Biochemist: What is the target?

Structural biologist: A putative acetyltransferase from Actinomycetota, possibly just one domain of it. The site combines loops and short helices bearing hydrophobic side chains with a good many acidic residues.

Biochemist: The target sequence is: MPTGTVIREMREAEYPLLEDFLYGAIFVPEDFDGEIPRSIIREPELAAFIEGFGTLPDDHCLVAEIETTVVGAAWARIVRTYGHVDDATPLLSISLLPEHRGRGIGTALMDRLLDQLRTLGHRRASLSVQKANPALRLYRRADFVDHREEGDELIMIKDLAEGTRSR

And the starting design, an 84-residue helical minibinder, is: MTKEEFIAYVRKVLEALKEKTYTIEEAIEWLREVQEYREKYKGERFSGREQILKLYALALLKEILREEGFEEGIDEEDEERRRR

In silico complex, binder last:
């Protein structure tokens, strides 16, 4: 992680930035030709990740800040959309500005968010990821395991409770 | 129409939108059809790639029709989001 990176809670006034981070989190396969319109984040399946953020009781968001610029976000929400497992399991999202990827910031954001969720008493966290998405390596390093596979998509779960490592 | 045929249809719509080879009447019909089959397959799982194609087509069609002054189908989708 670059020197001078600060990980902190997202401020309520910053919640509109989640639109940029959600749009940036959309994985576009290599053979997809064209620009995806930003309005795609208004489709219900994607809007659910950020709509009215802060109004659900289990909404949590951490940001990475470098020199007063928010360069990445990791957030959690219990909502019925891609990656949903049950109504007790927060869905995770992570997004970094392109120029800040591959520097350990995503790992730091995820580790801190997962620790926050554990401390708050959540038993699991879930996410959805396409198999070709490089972020899959990040999730496997964080000990997310495959829960369900549907074509090129994985729904992954991490157990947040302290448990044995024998398996 | 099967799910595979629906996705193939969405691909054709996207190609026509990118190439600008359509009439406004065609775009209206495509939005109606994609939304109709989206609802028919609501409980079905799509691959991540298929989901992006579907959502992309819907977003583009809605932008095009809103620019031309057609709001009916767009308003239906927005109302569903608000009721969540």
């Amino acid at each position: 992680m670059p020197t001078g990176t600060v990980i902190r809670e997202m401020r309520e006034a910053e919640y509109p930035l989640l639109e940029d981070f959600l749009y940036g989190a959309i994985f576009v396969p290599e053979d997809f030709d064209g620009e995806i319109p930003r309005s795609i984040i208004r489709e219900p399946e994607l809007a659910a990740f950020i709509e009215g953020f802060g109004t659900l009781p289990d909404d949590h968001c951490l940001v990475a800040e470098i020199e007063t610029t928010v360069v990445g976000a990791a957030w959690a929400r219990i909502v019925r959309t891609y990656g949903h497992v049950d109504d007790a399991t927060p869905l995770l999202s992570i997004s970094l500005l392109p120029e800040h990827r591959g520097r350990g910031i995503g790992t730091a954001l995820m580790d801190r968010l997962l620790d926050q969720l554990r401390t708050l008493g959540h038993r699991r966290a879930s996410l959805s990821v396409q198999k070709a998405n490089p972020a899959l390596r990040l999730y496997r390093r964080a000990d997310f395991v495959d829960h369900r596979e549907e074509g090129d998509e994985l729904i992954m779960i991490k157990d947040l409770a302290e448990g044995t490592r024998s398996r | 129409m099967t799910k595979e045929e629906f996705i193939a249809y969405v691909r054709k719509v996207l190609e026509a939108l990118k190439e600008k080879t359509y009439t406004i009447e065609e775009a209206i019909e495509w939005l109606r059809e994609v939304q109709e089959y989206r609802e028919k397959y609501k409980g079905e799982r799509f691959s991540g790639r298929e989901q992006i194609l579907k959502l992309y087509a819907l977003a583009l069609l809605k932008e095009i029709l809103r620019e031309e002054g057609f709001e009916e189908g767009i308003d239906e989708e927005d109302e569903e989001r608000r009721r969540r």

Structural biologist: The binder meets the site mainly through its third helix. Every structure and outcome here is computed, and none is measured.

Biochemist: Would A59V/K62E/E77Q be preferred over the starting design?

Structural biologist: No, it is predicted to bind worse. In helix 3, Ala59 rests against target Ile40 and Lys62 forms a salt bridge with target Glu43, which also lies near Glu77 of helix 4. The mutant has no reliable placement. Reversing the charge at 62 may outweigh any relief from neutralizing 77, but the mutations aren't separated.

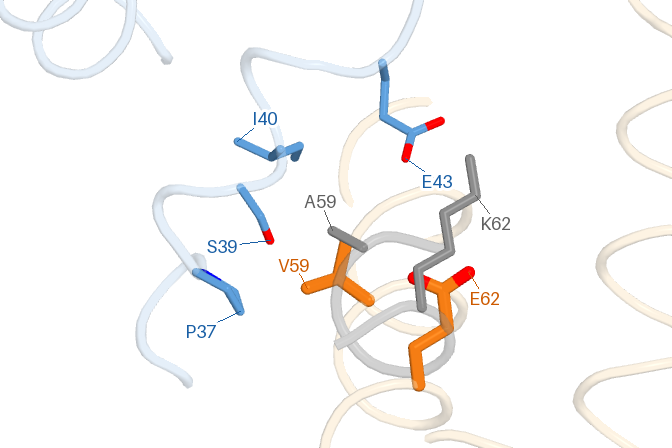
A59V and K62E near target Ile40 and Glu43, with old side chains gray, new ones orange and target residues blue. In every panel, a dashed line is a polar contact in that particular model; the discussion ignores those that don't recur across predictions.

Biochemist: True or false: F46Y/S47V/K62E and the incumbent, our best design so far, bind about equally.

Structural biologist: False; predicted binding is far worse, with no dependable pose. Loop residues Phe46 and Ser47 only graze the target around Glu153. Lys62 again becomes an acid where it faced target Glu43, so repulsion is plausible, though the loop mutations could contribute.

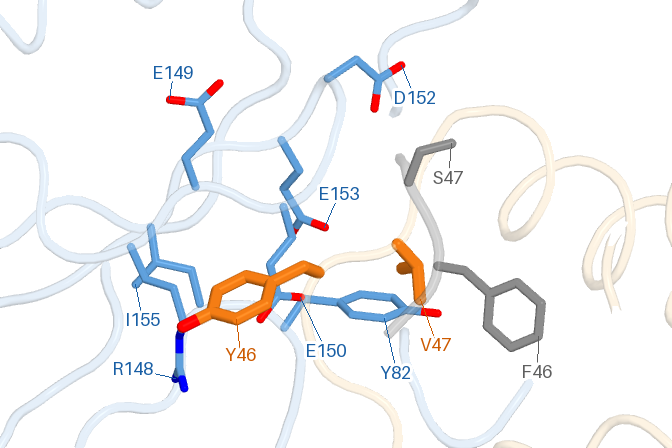
F46Y and S47V, laid onto the earlier pose, near target Glu150, Asp152 and Glu153.

Biochemist: Tighter or looser after K54R/A59L/R84Y?

Structural biologist: Looser, by prediction, and the docking is uncertain. Arginine could in principle keep Lys54's salt bridge to target Glu45, and terminal Arg84 has no steady contact to lose. That suggests leucine is too bulky where Ala59 meets target Ile40.

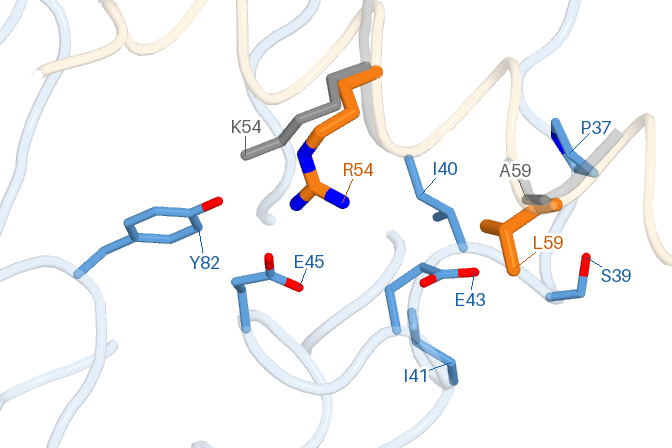
A59L and K54R, laid onto the earlier pose, near target Ile40 and Glu45.

Biochemist: Would L58Y/A59M/E63D be favored over the incumbent?

Structural biologist: No, the incumbent is expected to bind better. In helix 3, Leu58 brushes target Glu43, and Glu63 brushes target Pro37 and Ser39. The mutant finds no convincing pose; crowding from the larger residues at 58 and 59 is one possibility.

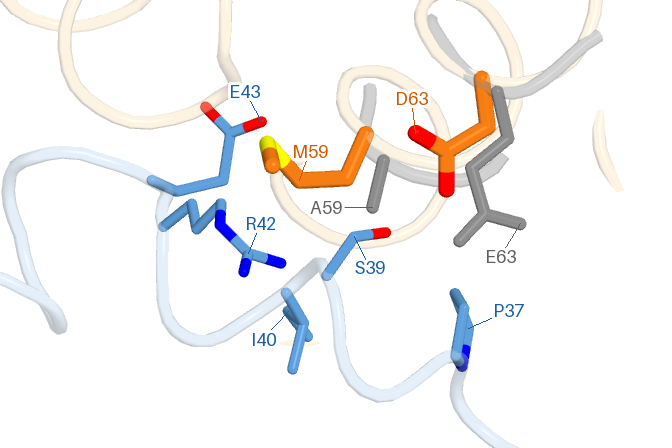
A59M and E63D, laid onto the earlier pose, near target Pro37, Ser39 and Ile40.

Biochemist: Suppose I claim K18M/A59M/R81K binds about as well as the incumbent.

Structural biologist: The prediction says far worse, and the placement is unreliable. Lys18 in helix 1 and Arg81 in helix 4 hydrogen-bond to the target backbone at Asp33 and Arg42, and Arg81 also lies against target Pro44. Methionine can't replace the first bond, lysine may not reach the second, and 59 grows again.

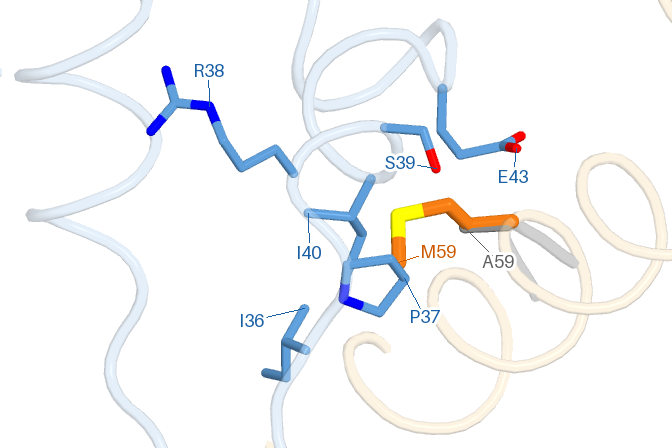
A59M, laid onto the earlier pose, near target Pro37, Ser39 and Ile40.

Biochemist: Does I52F tighten or loosen binding?

Structural biologist: It tightens predicted binding greatly. Ile52, in helix 3, touches target Ile26, whereas phenylalanine reaches target Pro29, Phe32 and Ile36. The broad ring seems to cover a hydrophobic patch that isoleucine underfills. Binder Arg45 also gains contact with target Arg148, while Leu53 loses target Phe32. This mutant becomes the incumbent.

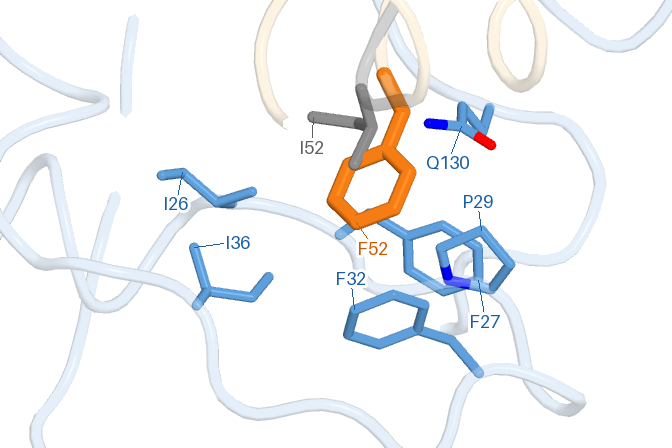
I52F among target Ile26, Pro29, Phe32 and Ile36.

Biochemist: Would R49Y be preferred over that?

Structural biologist: No, neither is predicted to bind better. Tyrosine at this helix 3 position keeps the contact with target Pro29 and the backbone hydrogen bond to target Asp152, but loses the salt bridge to target Asp31. Binder Phe52 trades Pro29 for target Val28 and Ile40. The bridge looks dispensable, and the incumbent stays.

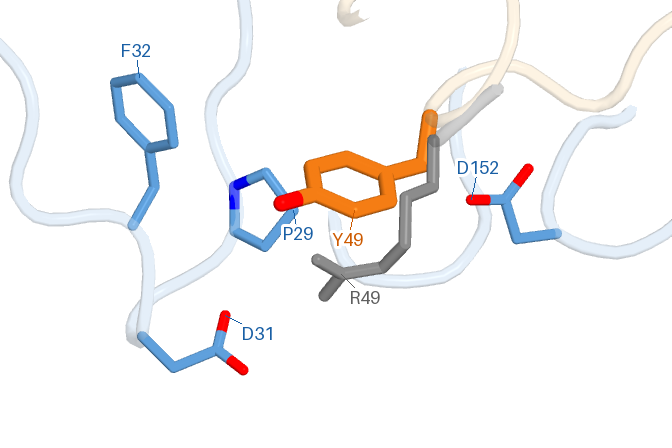
R49Y beside target Pro29, Asp31 and Asp152.

Biochemist: True or false: I7M and the incumbent bind about equally.

Structural biologist: True, as modelled. Position 7 is in helix 1, and neither side chain makes steady contact with the target. The mutation isn't kept.

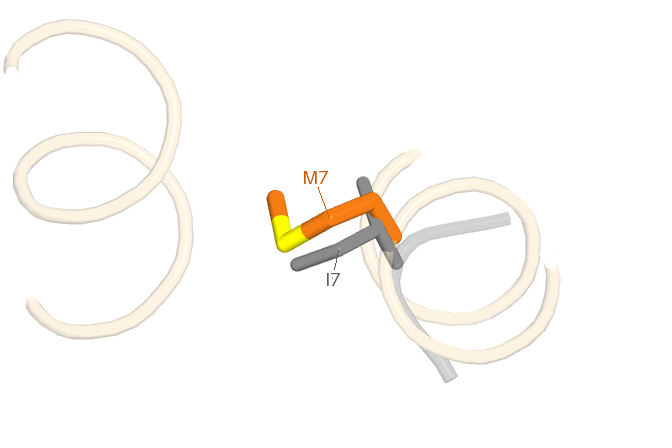
I7M, with no target residue close enough to draw.

Biochemist: Tighter or looser with E63L?

Structural biologist: Neither, in the prediction. Glu63 skims target Pro37 and Ser39, and leucine skims only Pro37. It probably sits too near the rim to bury much surface, so the incumbent stands.

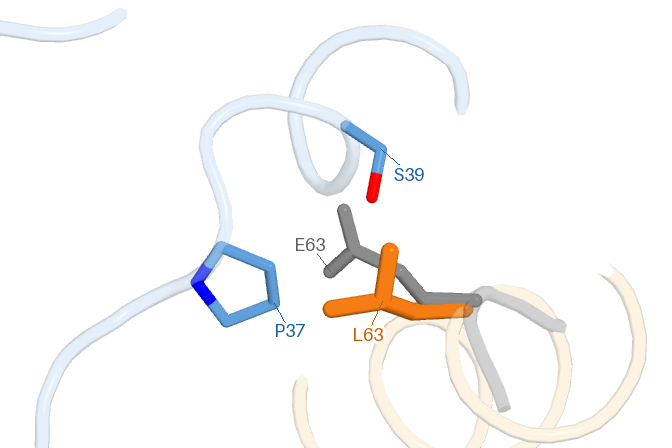
E63L near target Pro37 and Ser39.

Biochemist: Would K54I/L55A/Y56L beat the incumbent?

Structural biologist: No, it is predicted to bind far worse. Ile54 can't form the salt bridge to target Glu45. Ala55 keeps target Ile40 and Glu43 but loses Leu46 and Tyr82. Leu56 retains target Phe32 and Pro37 and adds Ile36 and Ile40. The pose shifts, and the backbone hydrogen bonds from binder Gly48 and Arg49 to target Asp152 go, although Arg49 gains a salt bridge there. The losses at 54 and 55 seem the likelier cause.

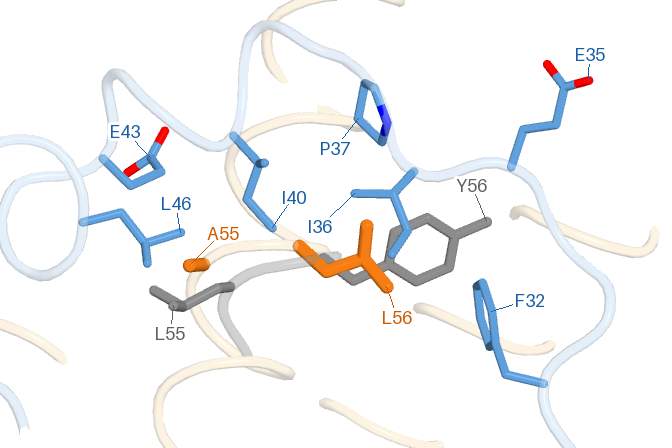
Y56L and L55A near target Phe32, Pro37, Ile40 and Leu46.

Biochemist: Is it true that K18Q/L58Q/A59L roughly matches the incumbent?

Structural biologist: No, computed binding is far worse, with no trustworthy pose. Lys18 and Leu58 make only glancing contact in the incumbent, with target Asp33 and Glu43. Suspicion falls again on enlarging Ala59 against target Ile40, though that is never tried alone.

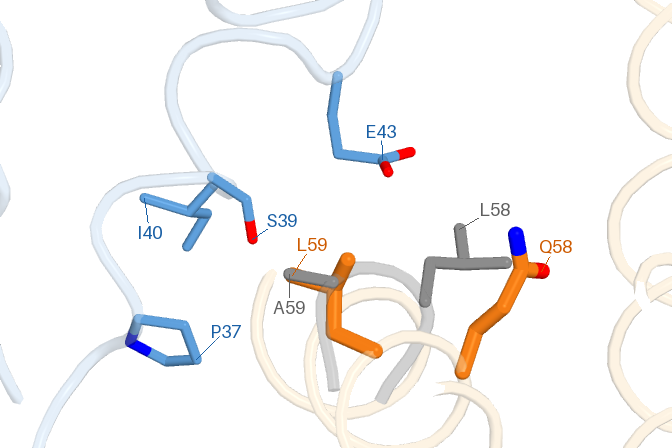
A59L and L58Q near target Ile40 and Glu43.

Biochemist: Tighter or looser after L55I?

Structural biologist: Looser, the prediction says. Isoleucine still meets target Ile40, Glu43 and Leu46 but loses Tyr82, and neighboring binder Lys54 loses its salt bridge to target Glu45. The two side chains are isomers, so shape seems to matter: branching next to the backbone may fit this hollow less well.

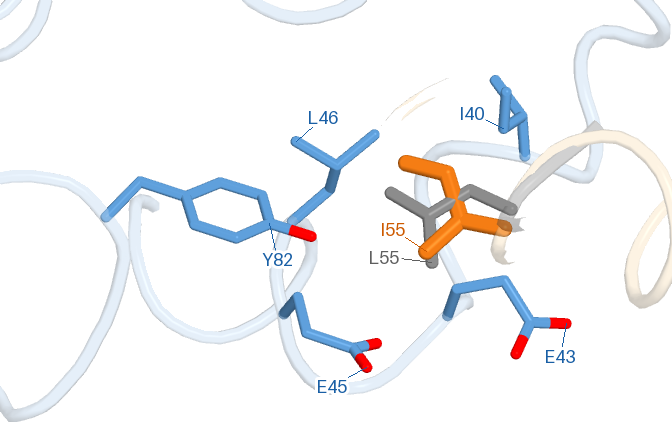
L55I among target Ile40, Glu45, Leu46 and Tyr82.

Biochemist: Would D75Q be preferred over the incumbent?

Structural biologist: No, they are predicted to be about level. This loop position has no steady target contact before or after. Binder Arg45 loses its salt bridge to target Glu150, apparently at little cost.

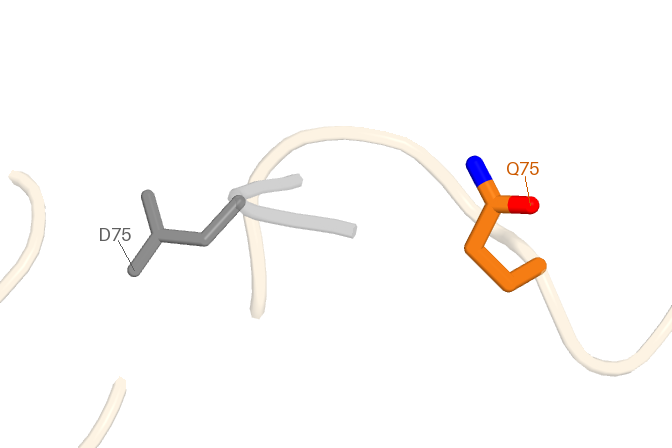
D75Q, with the old binder laid onto the new pose and no target residue close enough to draw.

Biochemist: True or false: D78F and the incumbent bind about equally.

Structural biologist: True, by prediction. Asp78, in helix 4, lies near the like charge of target Glu43. Phenylalanine removes that pairing but finds no steady contact, which suggests the repulsion is mild. The incumbent stays.

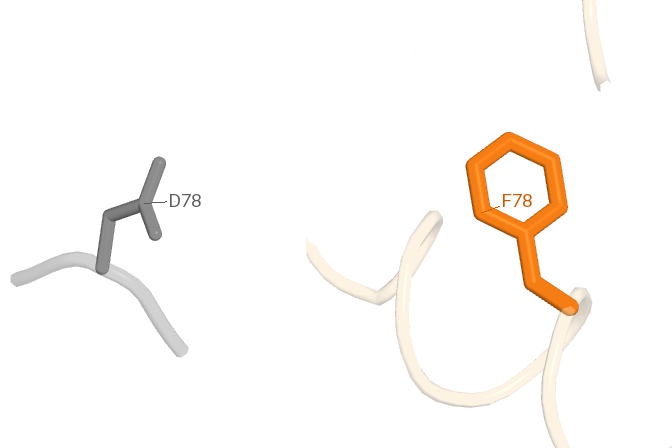
D78F, with the old binder laid onto the new pose and no target residue close enough to draw.

Biochemist: Tighter or looser with F46M/R49Q/L60I?

Structural biologist: Predicted tighter, and all three carry forward. Met46 remains marginal, near target Glu150 and Glu153. Gln49 gives up target Pro29 and Asp31 but keeps its backbone bond to Asp152, and binder Arg45 loses its bridge to Glu150. In helix 3, Ile60 settles against target Pro37, which leucine only grazes. That closer fit may help, but no mutant isolates it.

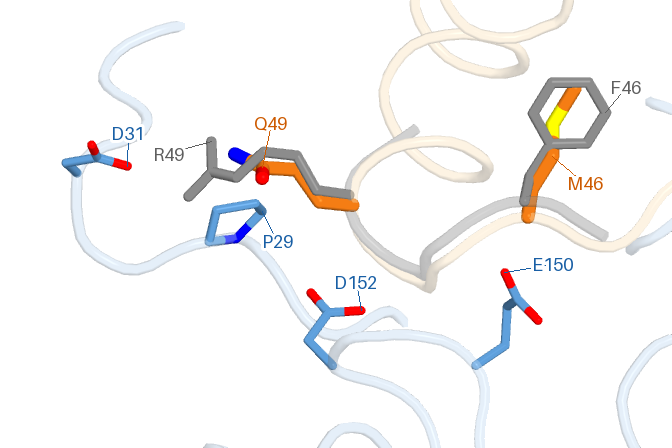
R49Q and F46M near target Pro29, Asp31, Glu150 and Asp152.

Biochemist: Would Q51L/Y56L/E63D be preferred over this incumbent?

Structural biologist: Yes, it is predicted to bind better, and it takes over. In helix 3, Leu51 gives up glutamine's hydrogen bond to target Tyr82 but lies against both Tyr82 and Glu45, while binder Leu55 loses Tyr82. Leu56 covers target Phe32, Ile36 and Pro37 as tyrosine does, and Asp63 keeps the incumbent's hydrogen bond to target Ser39. Nonpolar contact at 51 may help, though the credit can't be assigned. Y56L and E63D each appear in an earlier losing mutant, so a combination's fate needn't reflect every member.

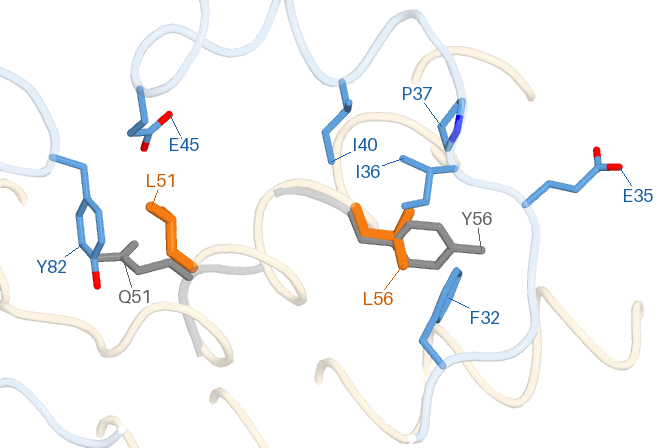
Y56L and Q51L near target Phe32, Ile36, Pro37, Glu45 and Tyr82.

Biochemist: Which design is best overall?

Structural biologist: That one, F46M/R49Q/Q51L/I52F/Y56L/L60I/E63D relative to the start. It is predicted to bind far better than the starting design, with a confidently modelled interface.

Its sequence is: MTKEEFIAYVRKVLEALKEKTYTIEEAIEWLREVQEYREKYKGERMSGQELFLKLLALAILKDILREEGFEEGIDEEDEERRRR

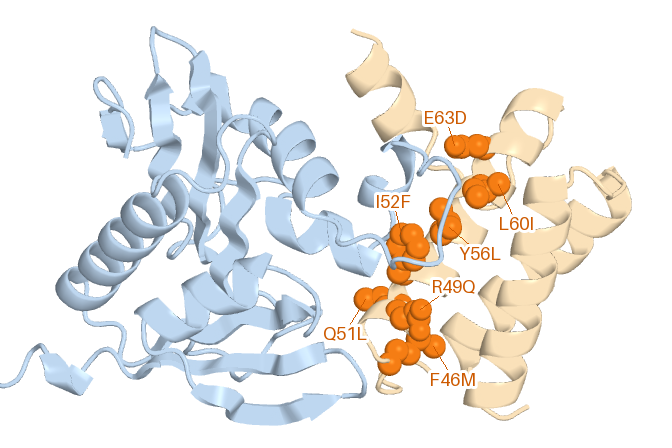
The final complex, with the target pale blue, the binder pale orange and side chains that differ from the start as orange spheres.

Biochemist: So what does this target want from a binder?

Structural biologist: The predictions favor a well-fitted hydrophobic face on helix 3. The clearest evidence is for phenylalanine at 52, against target Ile26, Pro29, Phe32 and Ile36, and leucine at 55, against target Ile40 and Leu46. The best design adds Leu51 at target Tyr82, Leu56 and Ile60 around target Pro37, and keeps Ala59 small against Ile40.

Around that face, they favor retaining binder Arg38, Lys54 and Lys62 opposite target Glu43 and Glu45, and the backbone bonds from 48 and 49 to target Asp152. Salt bridges from binder 45 and 49 appear expendable, and single mutations at 7, 63, 75 and 78 make little difference. They disfavor isoleucine at 55 and, on evidence from combined mutations only, shrinking 55 along with losing Lys54, enlarging 59 or putting an acid at 62.